# Recognizing a strand and its neighbouring helices on a RelE/StbE toxin

A site that mixes exposed backbone, aromatic rings and charged side chains poses a problem of compensation. Covering nonpolar surface is generally favourable, but each polar group stripped of water needs a new partner. The target here, a type II toxin-antitoxin system mRNA interferase toxin of the RelE/StbE family from the Microgenomates group, presents such a site to a 122-residue nanobody.

Target sequence: MKKYSIFFSSTARKHFESIDARYKRLISRAIESLIEDPHIGVPLRGELRGLWKLRVSHYRIVYEIYELEIRVYVIDINHRKDVYR

Starting nanobody: DVQLVESGGGSVQAGGSLRLSCAASGRTSSAITMAWFRQAPGKEREFVVAIGFILGRTSYADSVKGRFTISVDNAKDTVYLQMNSLKPEDTAVYYCAASDAVTIHVADMDYWGLGTQVTVSS

Structure prediction before any mutation:
Amino acid sequence: MKKYSIFFSSTARKHFESIDARYKRLISRAIESLIEDPHIGVPLRGELRGLWKLRVSHYRIVYEIYELEIRVYVIDINHRKDVYR
Amino acid sequence: DVQLVESGGGSVQAGGSLRLSCAASGRTSSAITMAWFRQAPGKEREFVVAIGFILGRTSYADSVKGRFTISVDNAKDTVYLQMNSLKPEDTAVYYCAASDAVTIHVADMDYWGLGTQVTVSS
């Protein structure tokens, strides 16, 4: 069974640490799912080709998968904005 | 710079208990994972247990589940490994390790202690 290592950018770590504790628990469970299978997210296209996203409540996790190294790099965890903002 | 210093190793008879400590100093407050690995003579270094600070989870190797317990102090600068029901197969040098990743893999540990010897005689 492959268990991916999860690396965090300084931006992702900073944003995660500022999130309310309730949403931190939800995001933590989602990251644990990426440890088991990072392909549960949705691959991004266009300029963000090569990146993946996973939505968690009002947040999204943006990450990159390095399959040969069995690593995931979480680039950002940010609040999902409403369309009209 | 991060320094990890293990202590508490020693000799014990099978069925006995030992408690290892790992004191972290320097900028270790940013570490995401603290872990114990062990290496027996002639074998590769193997995972024993990890505790993750960002996710709040512990992971145990199957060979130690139910016998070993990891814990931390409130300041998260000292990690403990309580080892109960020790077996001769647990004889090894035990290493404390830390990572800026959520990981159980040797290759992804950023910092290592010098190790402490645990010897379990039958």
């Amino acid at each position: 069974m492959k268990k991916y290592s999860i690396f965090f950018s300084s931006t992702a770590r900073k944003h995660f640490e500022s999130i309310d504790a309730r949403y931190k628990r939800l995001i933590s469970r989602a990251i644990e799912s990426l440890i088991e299978d990072p392909h549960i997210g949705v691959p991004l296209r266009g300029e963000l080709r090569g990146l993946w996203k996973l939505r968690v409540s009002h947040y999204r996790i943006v990450y990159e998968i390095y399959e040969l190294e069995i690593r995931v790099y979480v680039i950002d965890i940010n609040h999902r904005k409403d369309v009209y903002r | 710079d991060v320094q990890l210093v293990e202590s508490g190793g020693g000799s014990v008879q099978a069925g006995g208990s030992l408690r290892l400590s790992c004191a972290a100093s320097g900028r270790t407050s940013s570490a995401i994972t603290m872990a114990w690995f062990r290496q027996a003579p002639g074998k590769e270094r193997e995972f024993v247990v990890a505790i993750g600070f960002i996710l709040g989870r512990t992971s145990y190797a199957d060979s130690v589940k139910g016998r070993f317990t990891i814990s931390v102090d409130n300041a998260k600068d000292t990690v403990y490994l309580q080892m109960n029901s020790l077996k001769p197969e647990d004889t090894a040098v035990y290493y404390c390790a830390a990572s800026d990743a959520v990981t159980i893999h040797v290759a992804d540990m950023d910092y290592w202690g010098l190790g402490t010897q645990v010897t379990v005689s039958s």

Numbering is sequential along each chain and follows no antibody scheme. All structures and binding effects are computed rather than measured, and may be mistaken.

In the starting model, the nanobody's CDR3 loop lies along the target strand bearing Ser5, Ile6 and Phe7, and also reaches target Lys3 and Arg71. CDR2 meets target Phe8 and the helical residues Phe16, Ser28, Ile31 and Glu32, while CDR1 touches target Phe8 and Arg13. Each mutant is made from and compared with the reference, meaning the best design so far, initially this starting nanobody.

## L55Q

The L55Q mutant shows a loss of predicted affinity. In CDR2, Leu55 rests against target Ser28 and Ile31. Glutamine keeps only the Ser28 contact, which binder Ile54 now shares. A polar amide is probably a poorer partner than leucine for the hydrocarbon side chain of target Ile31, and leucine stays.

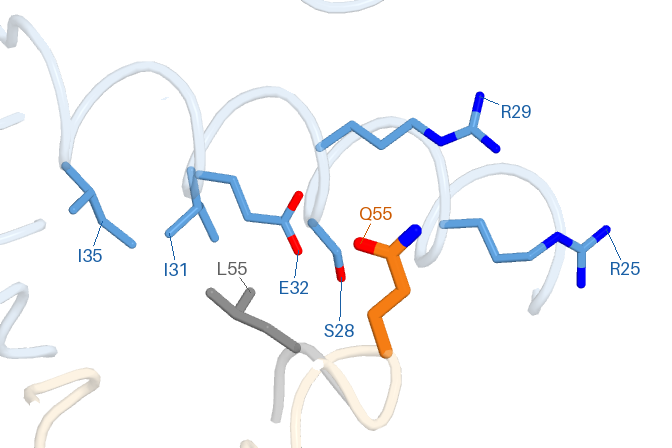
L55Q near target Ser28, Ile31 and Glu32, with the old side chain gray, the new one orange and target residues blue. Throughout, dashed lines are the polar contacts of just the one model drawn; only those that persist from model to model count as bonds in the text.

## D108A

D108A seems to hurt predicted binding severely. Asp108 in CDR3 hydrogen-bonds to target Ser5, lies against target Phe7 and forms a salt bridge with target Arg71. Alanine merely grazes that serine. Removing the carboxylate sacrifices a hydrogen bond and a charge pair together, which plausibly explains the size of the loss.

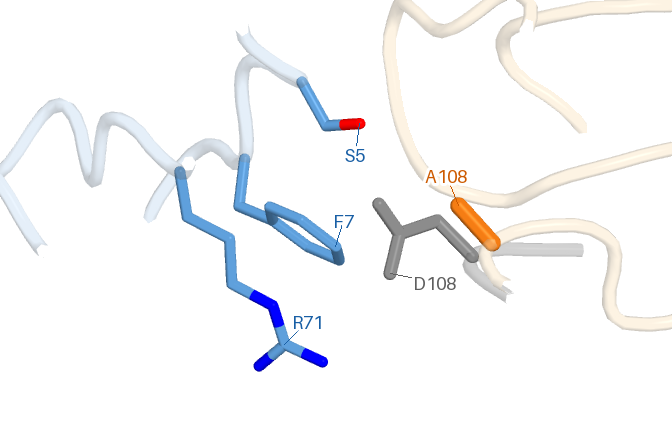
D108A beside target Ser5, Phe7 and Arg71.

## A101V+D108F

Relative to the reference, A101V+D108F makes the modelled interaction much weaker. Binder Ala101 and Asp108 both touch target Phe7 in the reference, but the mutant cannot be placed reliably, so its contacts are unknown. Loss of the carboxylate is a reasonable suspect after D108A, although the bulkier valine may also contribute.

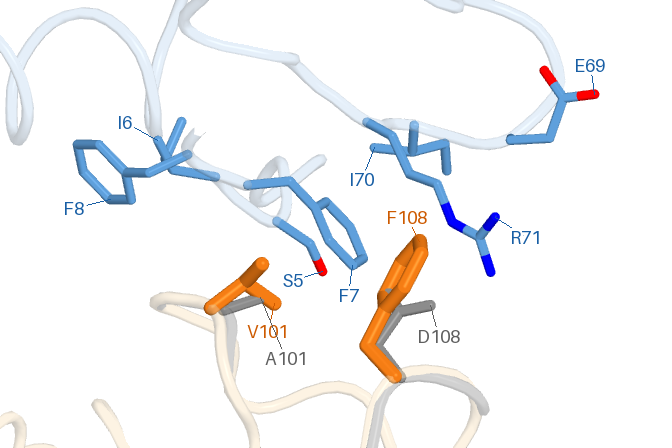
A101V+D108F laid onto the reference pose, near target Ser5, Phe7 and Arg71.

## I54V+V102A

I54V+V102A is expected to be highly detrimental to binding. Binder Ile54 normally meets target Phe8 and Phe16, while binder Val102 both rests on target Ile6 and pairs with its backbone. No dependable binding geometry emerges for the mutant. Both replacements trim nonpolar side chains and may leave gaps, but their effects cannot be separated.

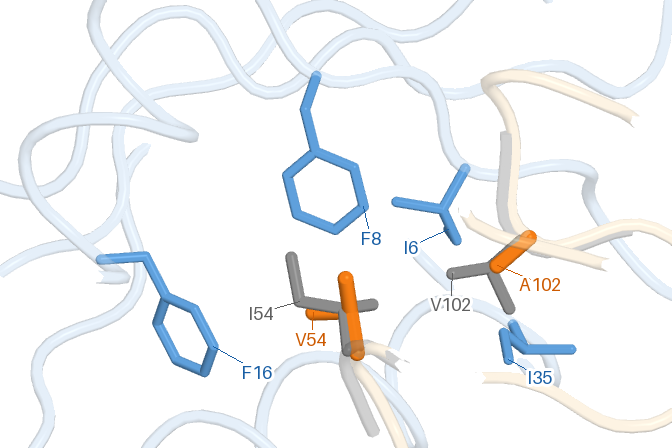
I54V+V102A with target Ile6, Phe8, Phe16 and Ile35.

## I54L+R57L

The I54L+R57L mutant brings a gain in predicted affinity and becomes the reference. In CDR2, Leu54 keeps the contacts with target Phe8 and Phe16 and adds target Glu17, and neighbouring Leu55 now reaches target Phe16. Binder Leu57 still lies against target Glu32, though the arginine's salt bridge to it is gone.

Exposed salt bridges often contribute little because water already solvates both charges well, so better nonpolar packing could outweigh this loss. Neither replacement is tested alone, and the credit belongs to the pair.

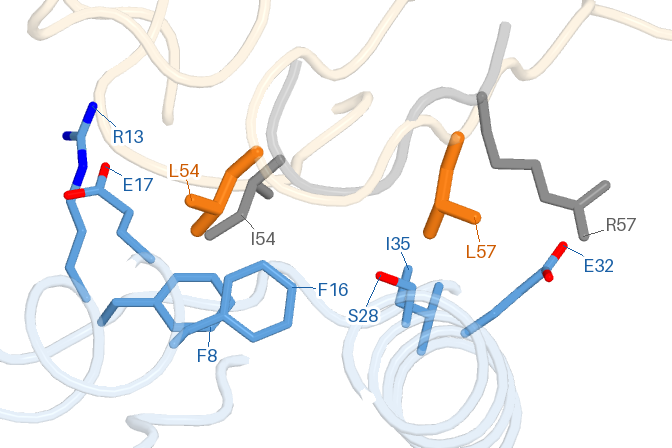
I54L+R57L among target Phe8, Phe16, Glu17, Ser28 and Glu32.

## A31L

A31L seems not to matter for predicted binding. Ala31 in CDR1 has no persistent partner, and leucine only brushes target Arg13, while binder Ile32 picks up a contact with target Phe8. The added hydrocarbon apparently finds little to cover, and the replacement is not kept.

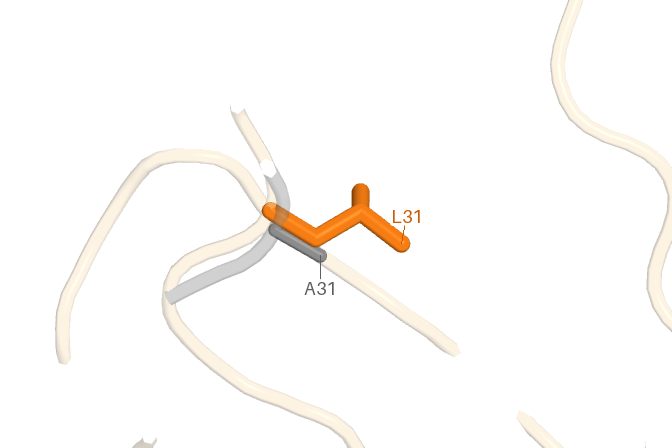
A31L, with no target residue near enough to be drawn.

## H105Y

Relative to the reference, H105Y makes the computed interaction neither stronger nor weaker. At this CDR3 position, either residue lies against target Lys3 and hydrogen-bonds to its backbone, although binder Ile104 loses touch with that lysine in the mutant. One polar aromatic residue appears able to stand in for the other. Histidine stays.

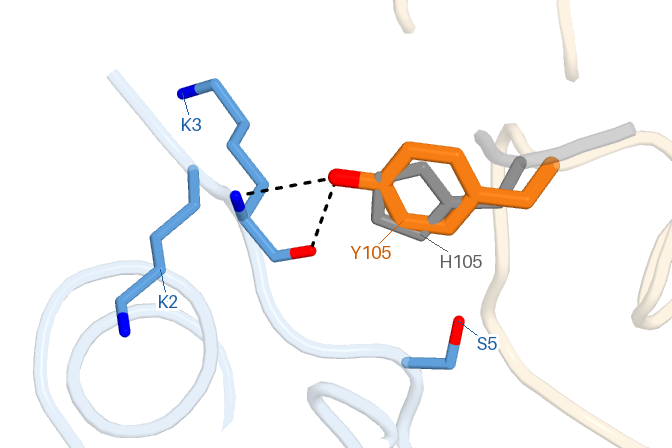
H105Y beside target Lys2, Lys3 and Ser5.

## S30Y

S30Y is predicted to be neutral for binding and is not adopted. Serine and tyrosine at this CDR1 position make the same backbone hydrogen bond to target Arg13. A main-chain bond need not depend on the side chain, and the new ring gains no contact of its own.

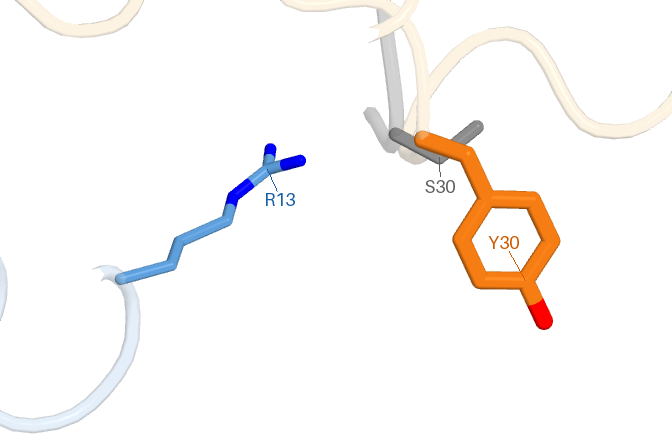
S30Y beside target Arg13.

## A101M

The A101M mutant loses predicted affinity. Binder Ala101 touches only target Phe7, whereas methionine spreads over target Ser5, Ile6, Phe7 and Arg71. Meanwhile, binder Asp108 loses its contact with target Phe7. The longer side chain seems to intrude among the aspartate's partners, so touching more residues need not mean fitting better.

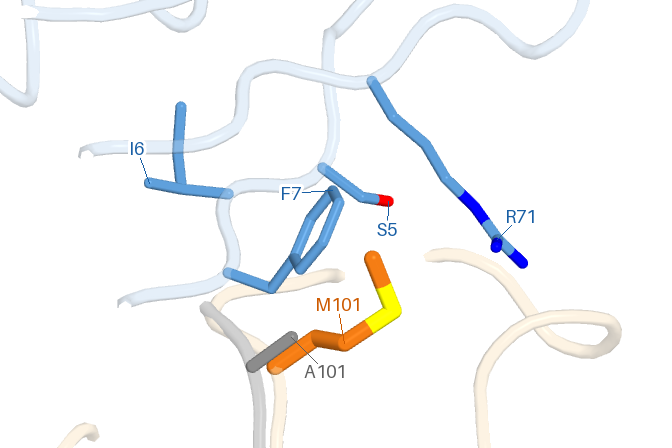
A101M against target Ser5, Ile6, Phe7 and Arg71.

## L57Y+T103H

L57Y+T103H appears to hurt modelled binding badly. In the reference, binder Leu57 rests on target Glu32, and binder Thr103 sits against target Ser5 and hydrogen-bonds to it. The mutant's placement is too uncertain to define new contacts. Either ring could be hard to accommodate, and the pair does not reveal which is responsible.

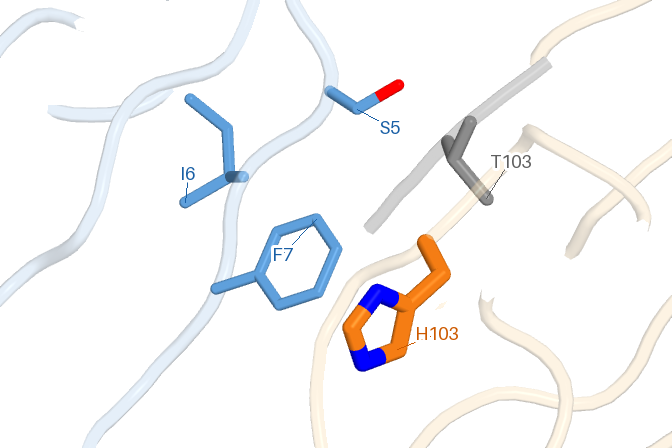
The T103H replacement near target Ser5, Ile6 and Phe7.

## T103N

Relative to the reference, T103N makes the predicted interaction far weaker. The model yields no trustworthy arrangement of the complex, leaving the fate of the hydrogen bond to target Ser5 unknown. Asparagine can also donate and accept hydrogen bonds, so polarity alone seems insufficient. Threonine's branched shape, which favours an extended backbone, and the exact reach of its hydroxyl may both matter.

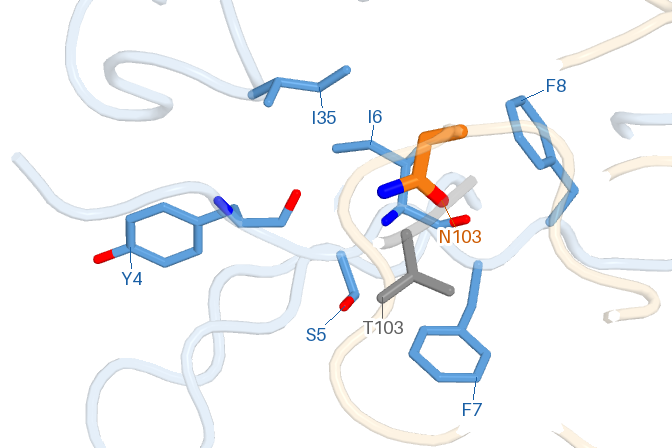
T103N laid onto the reference pose, near target Tyr4, Ser5, Ile6 and Phe7.

## S30R+L54V

S30R+L54V is expected to be detrimental to binding. Binder Arg30 preserves the backbone hydrogen bond to target Arg13. Binder Val54 keeps target Phe16 but loses target Phe8 and Glu17, while binder Ile32 gains contact with Phe8. Valine's shorter reach is the more visible explanation, though a cost from placing one arginine near another is not excluded.

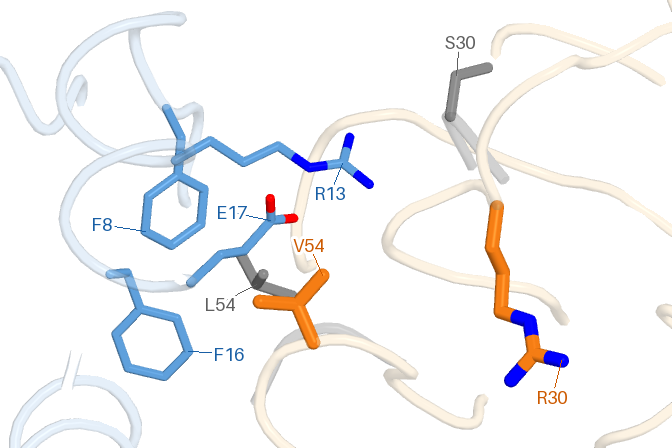
S30R+L54V with target Phe8, Arg13, Phe16 and Glu17.

## L54D+H105M

The L54D+H105M mutant suffers a large loss of predicted affinity. Binder Asp54 gives up leucine's packing against target Phe8, Phe16 and Glu17, and brings a negative charge close to that glutamate. Binder Met105 loses the histidine's hold on target Lys3 and only skims target Ser5. Elsewhere, binder Leu55 leaves target Ile31 and binder Ile32 gains target Phe8. Charge repulsion is a plausible cause, but contacts deteriorate at both replaced positions.

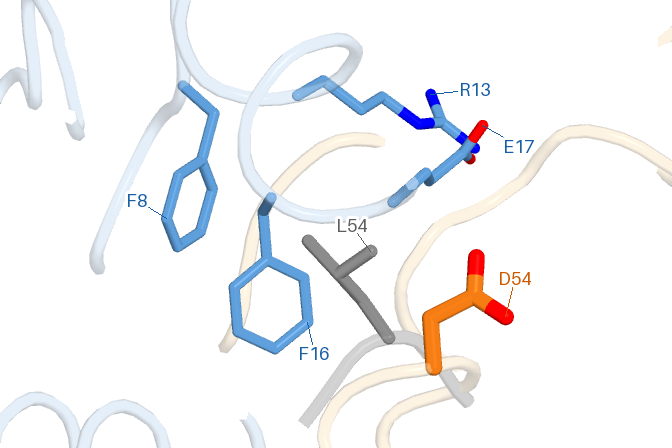
The L54D replacement among target Phe8, Arg13, Phe16 and Glu17.

## A101L

A101L seems to hurt computed binding greatly. Leucine touches target Phe7 as alanine does, but binder Thr103 no longer packs against target Ser5, nor binder Asp108 against target Phe7. As with methionine, extra bulk appears to disturb neighbouring CDR3 contacts. Leucine may fare worse because its branched side chain is less adaptable.

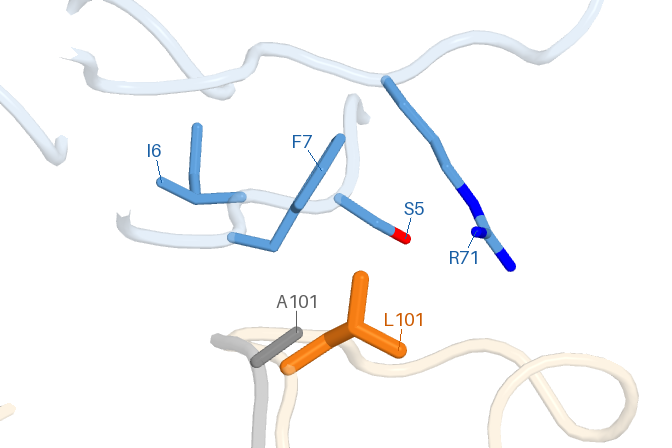
A101L against target Ser5, Ile6, Phe7 and Arg71.

## S29D

Relative to the reference, S29D leaves the predicted interaction about as strong. The backbone hydrogen bond from this CDR1 position to target Arg13 persists, and the new carboxylate forms no salt bridge. The side chain probably remains in water, and serine is retained.

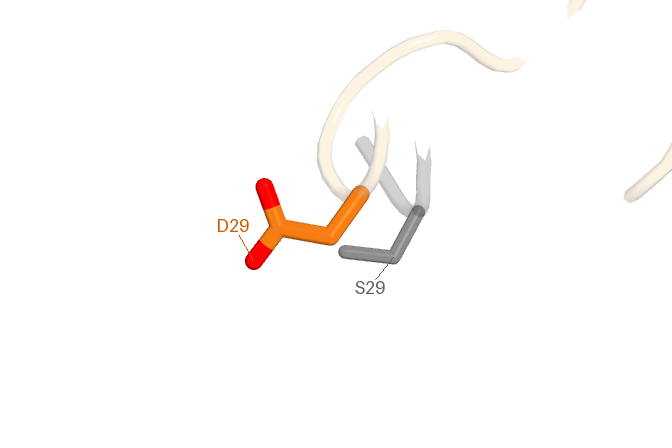
S29D, with no target residue close enough to be drawn.

## T103I+D108Y

T103I+D108Y is predicted to be strongly detrimental to binding. It replaces both CDR3 residues that hydrogen-bond to target Ser5 and removes the charge that pairs with target Arg71. The mutant has no well-defined position on the target. Isoleucine preserves threonine's branching, but because the aspartate is lost too, this mutant cannot show whether shape alone would suffice.

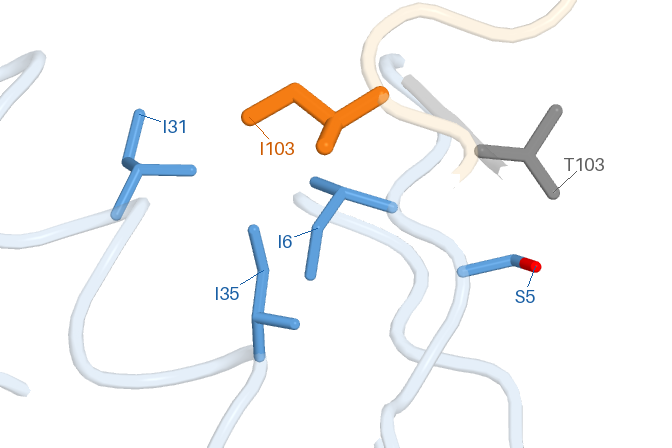
The T103I replacement near target Ser5, Ile6, Ile31 and Ile35.

## L55D

The L55D mutant shows a steep loss of predicted affinity. In the reference, binder Leu55 nestles among target Phe8, Phe16, Ser28 and Ile31, with a backbone hydrogen bond to that serine. Aspartate makes only glancing contact with target Arg25, Ser28 and Arg29.

New contacts appear elsewhere: binder Ile32 meets target Phe8, binder Val102 meets target Ile35, and binder Asp100 forms a salt bridge with target Arg13. They evidently do not compensate. Together with L55Q, this suggests a nonpolar patch that accepts an amide poorly and a charge less well still.

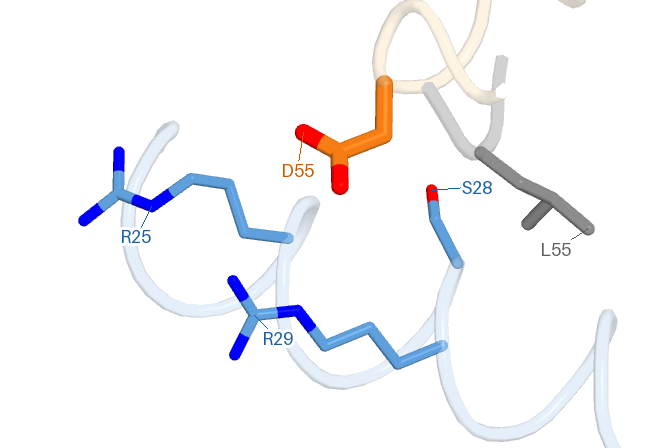
L55D near target Arg25, Ser28 and Arg29, with the reference binder laid onto the new pose.

## S30E

S30E seems to make no difference to predicted binding and is not carried forward. Binder Glu30 keeps the backbone hydrogen bond to target Arg13 without forming a salt bridge. That bond survives with serine, tyrosine, arginine and glutamate alike, as expected of recognition through the main chain.

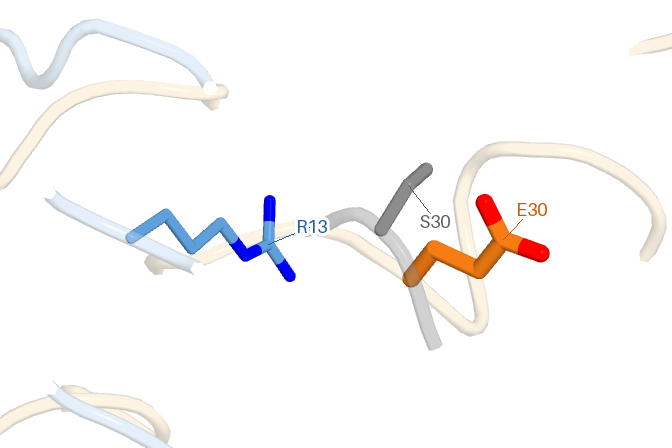
S30E beside target Arg13.

## G52F

Relative to the reference, G52F makes the predicted interaction stronger, and the replacement is kept. Gly52 in CDR2 has no lasting target contact. Phenylalanine only grazes target Ile35, while binder Ile32 gains contact with target Phe8. These contacts do not readily explain the gain, since the Ile32 contact also appears in neutral and unfavourable mutants. Replacing a flexible glycine may steady the loop, but that is conjecture.

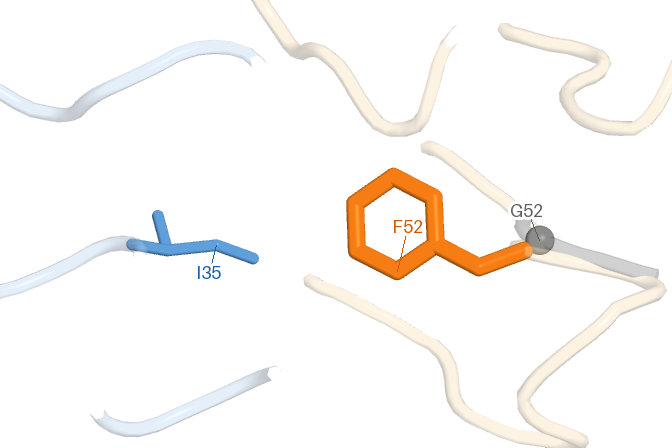
G52F beside target Ile35.

## G52F+I54L+R57L

The best design overall carries G52F+I54L+R57L. It is predicted to bind better than the starting nanobody, and its interface is modelled with confidence. All its replacements lie in CDR2.

Final nanobody: DVQLVESGGGSVQAGGSLRLSCAASGRTSSAITMAWFRQAPGKEREFVVAIFFLLGLTSYADSVKGRFTISVDNAKDTVYLQMNSLKPEDTAVYYCAASDAVTIHVADMDYWGLGTQVTVSS

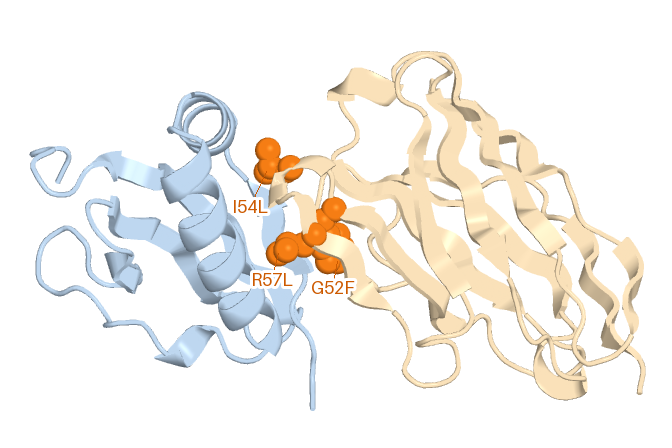
The whole final complex, with the target pale blue, the binder pale orange and the side chains of G52F+I54L+R57L as orange spheres.

## What this target asks of a binder

Along the target strand, the predictions favour a precise fit from CDR3. Binder Asp108 supplies a carboxylate for target Ser5 and Arg71, binder Thr103 offers a compact hydrogen-bonding partner to the same serine, and binder Val102 pairs with the backbone of target Ile6. Binder position 101 fares best as a small alanine, apparently leaving room for its neighbours.

Toward the helices, the predictions favour nonpolar side chains in CDR2: Leu54 against target Phe8 and Phe16, Leu55 against target Ser28 and Ile31, and phenylalanine at position 52. Binder Leu57 is favoured in combination with Leu54, so a salt bridge to target Glu32 appears dispensable.

The periphery is more permissive. Single replacements at binder positions 29 to 31 bring no predicted gain or loss, and position 105 accepts histidine or tyrosine. In the binder, the predictions argue against bulk at 101, exchanging Thr103 or Asp108, and polar or charged residues at 55. On the evidence of paired replacements only, they also disfavour a shorter or acidic side chain at 54.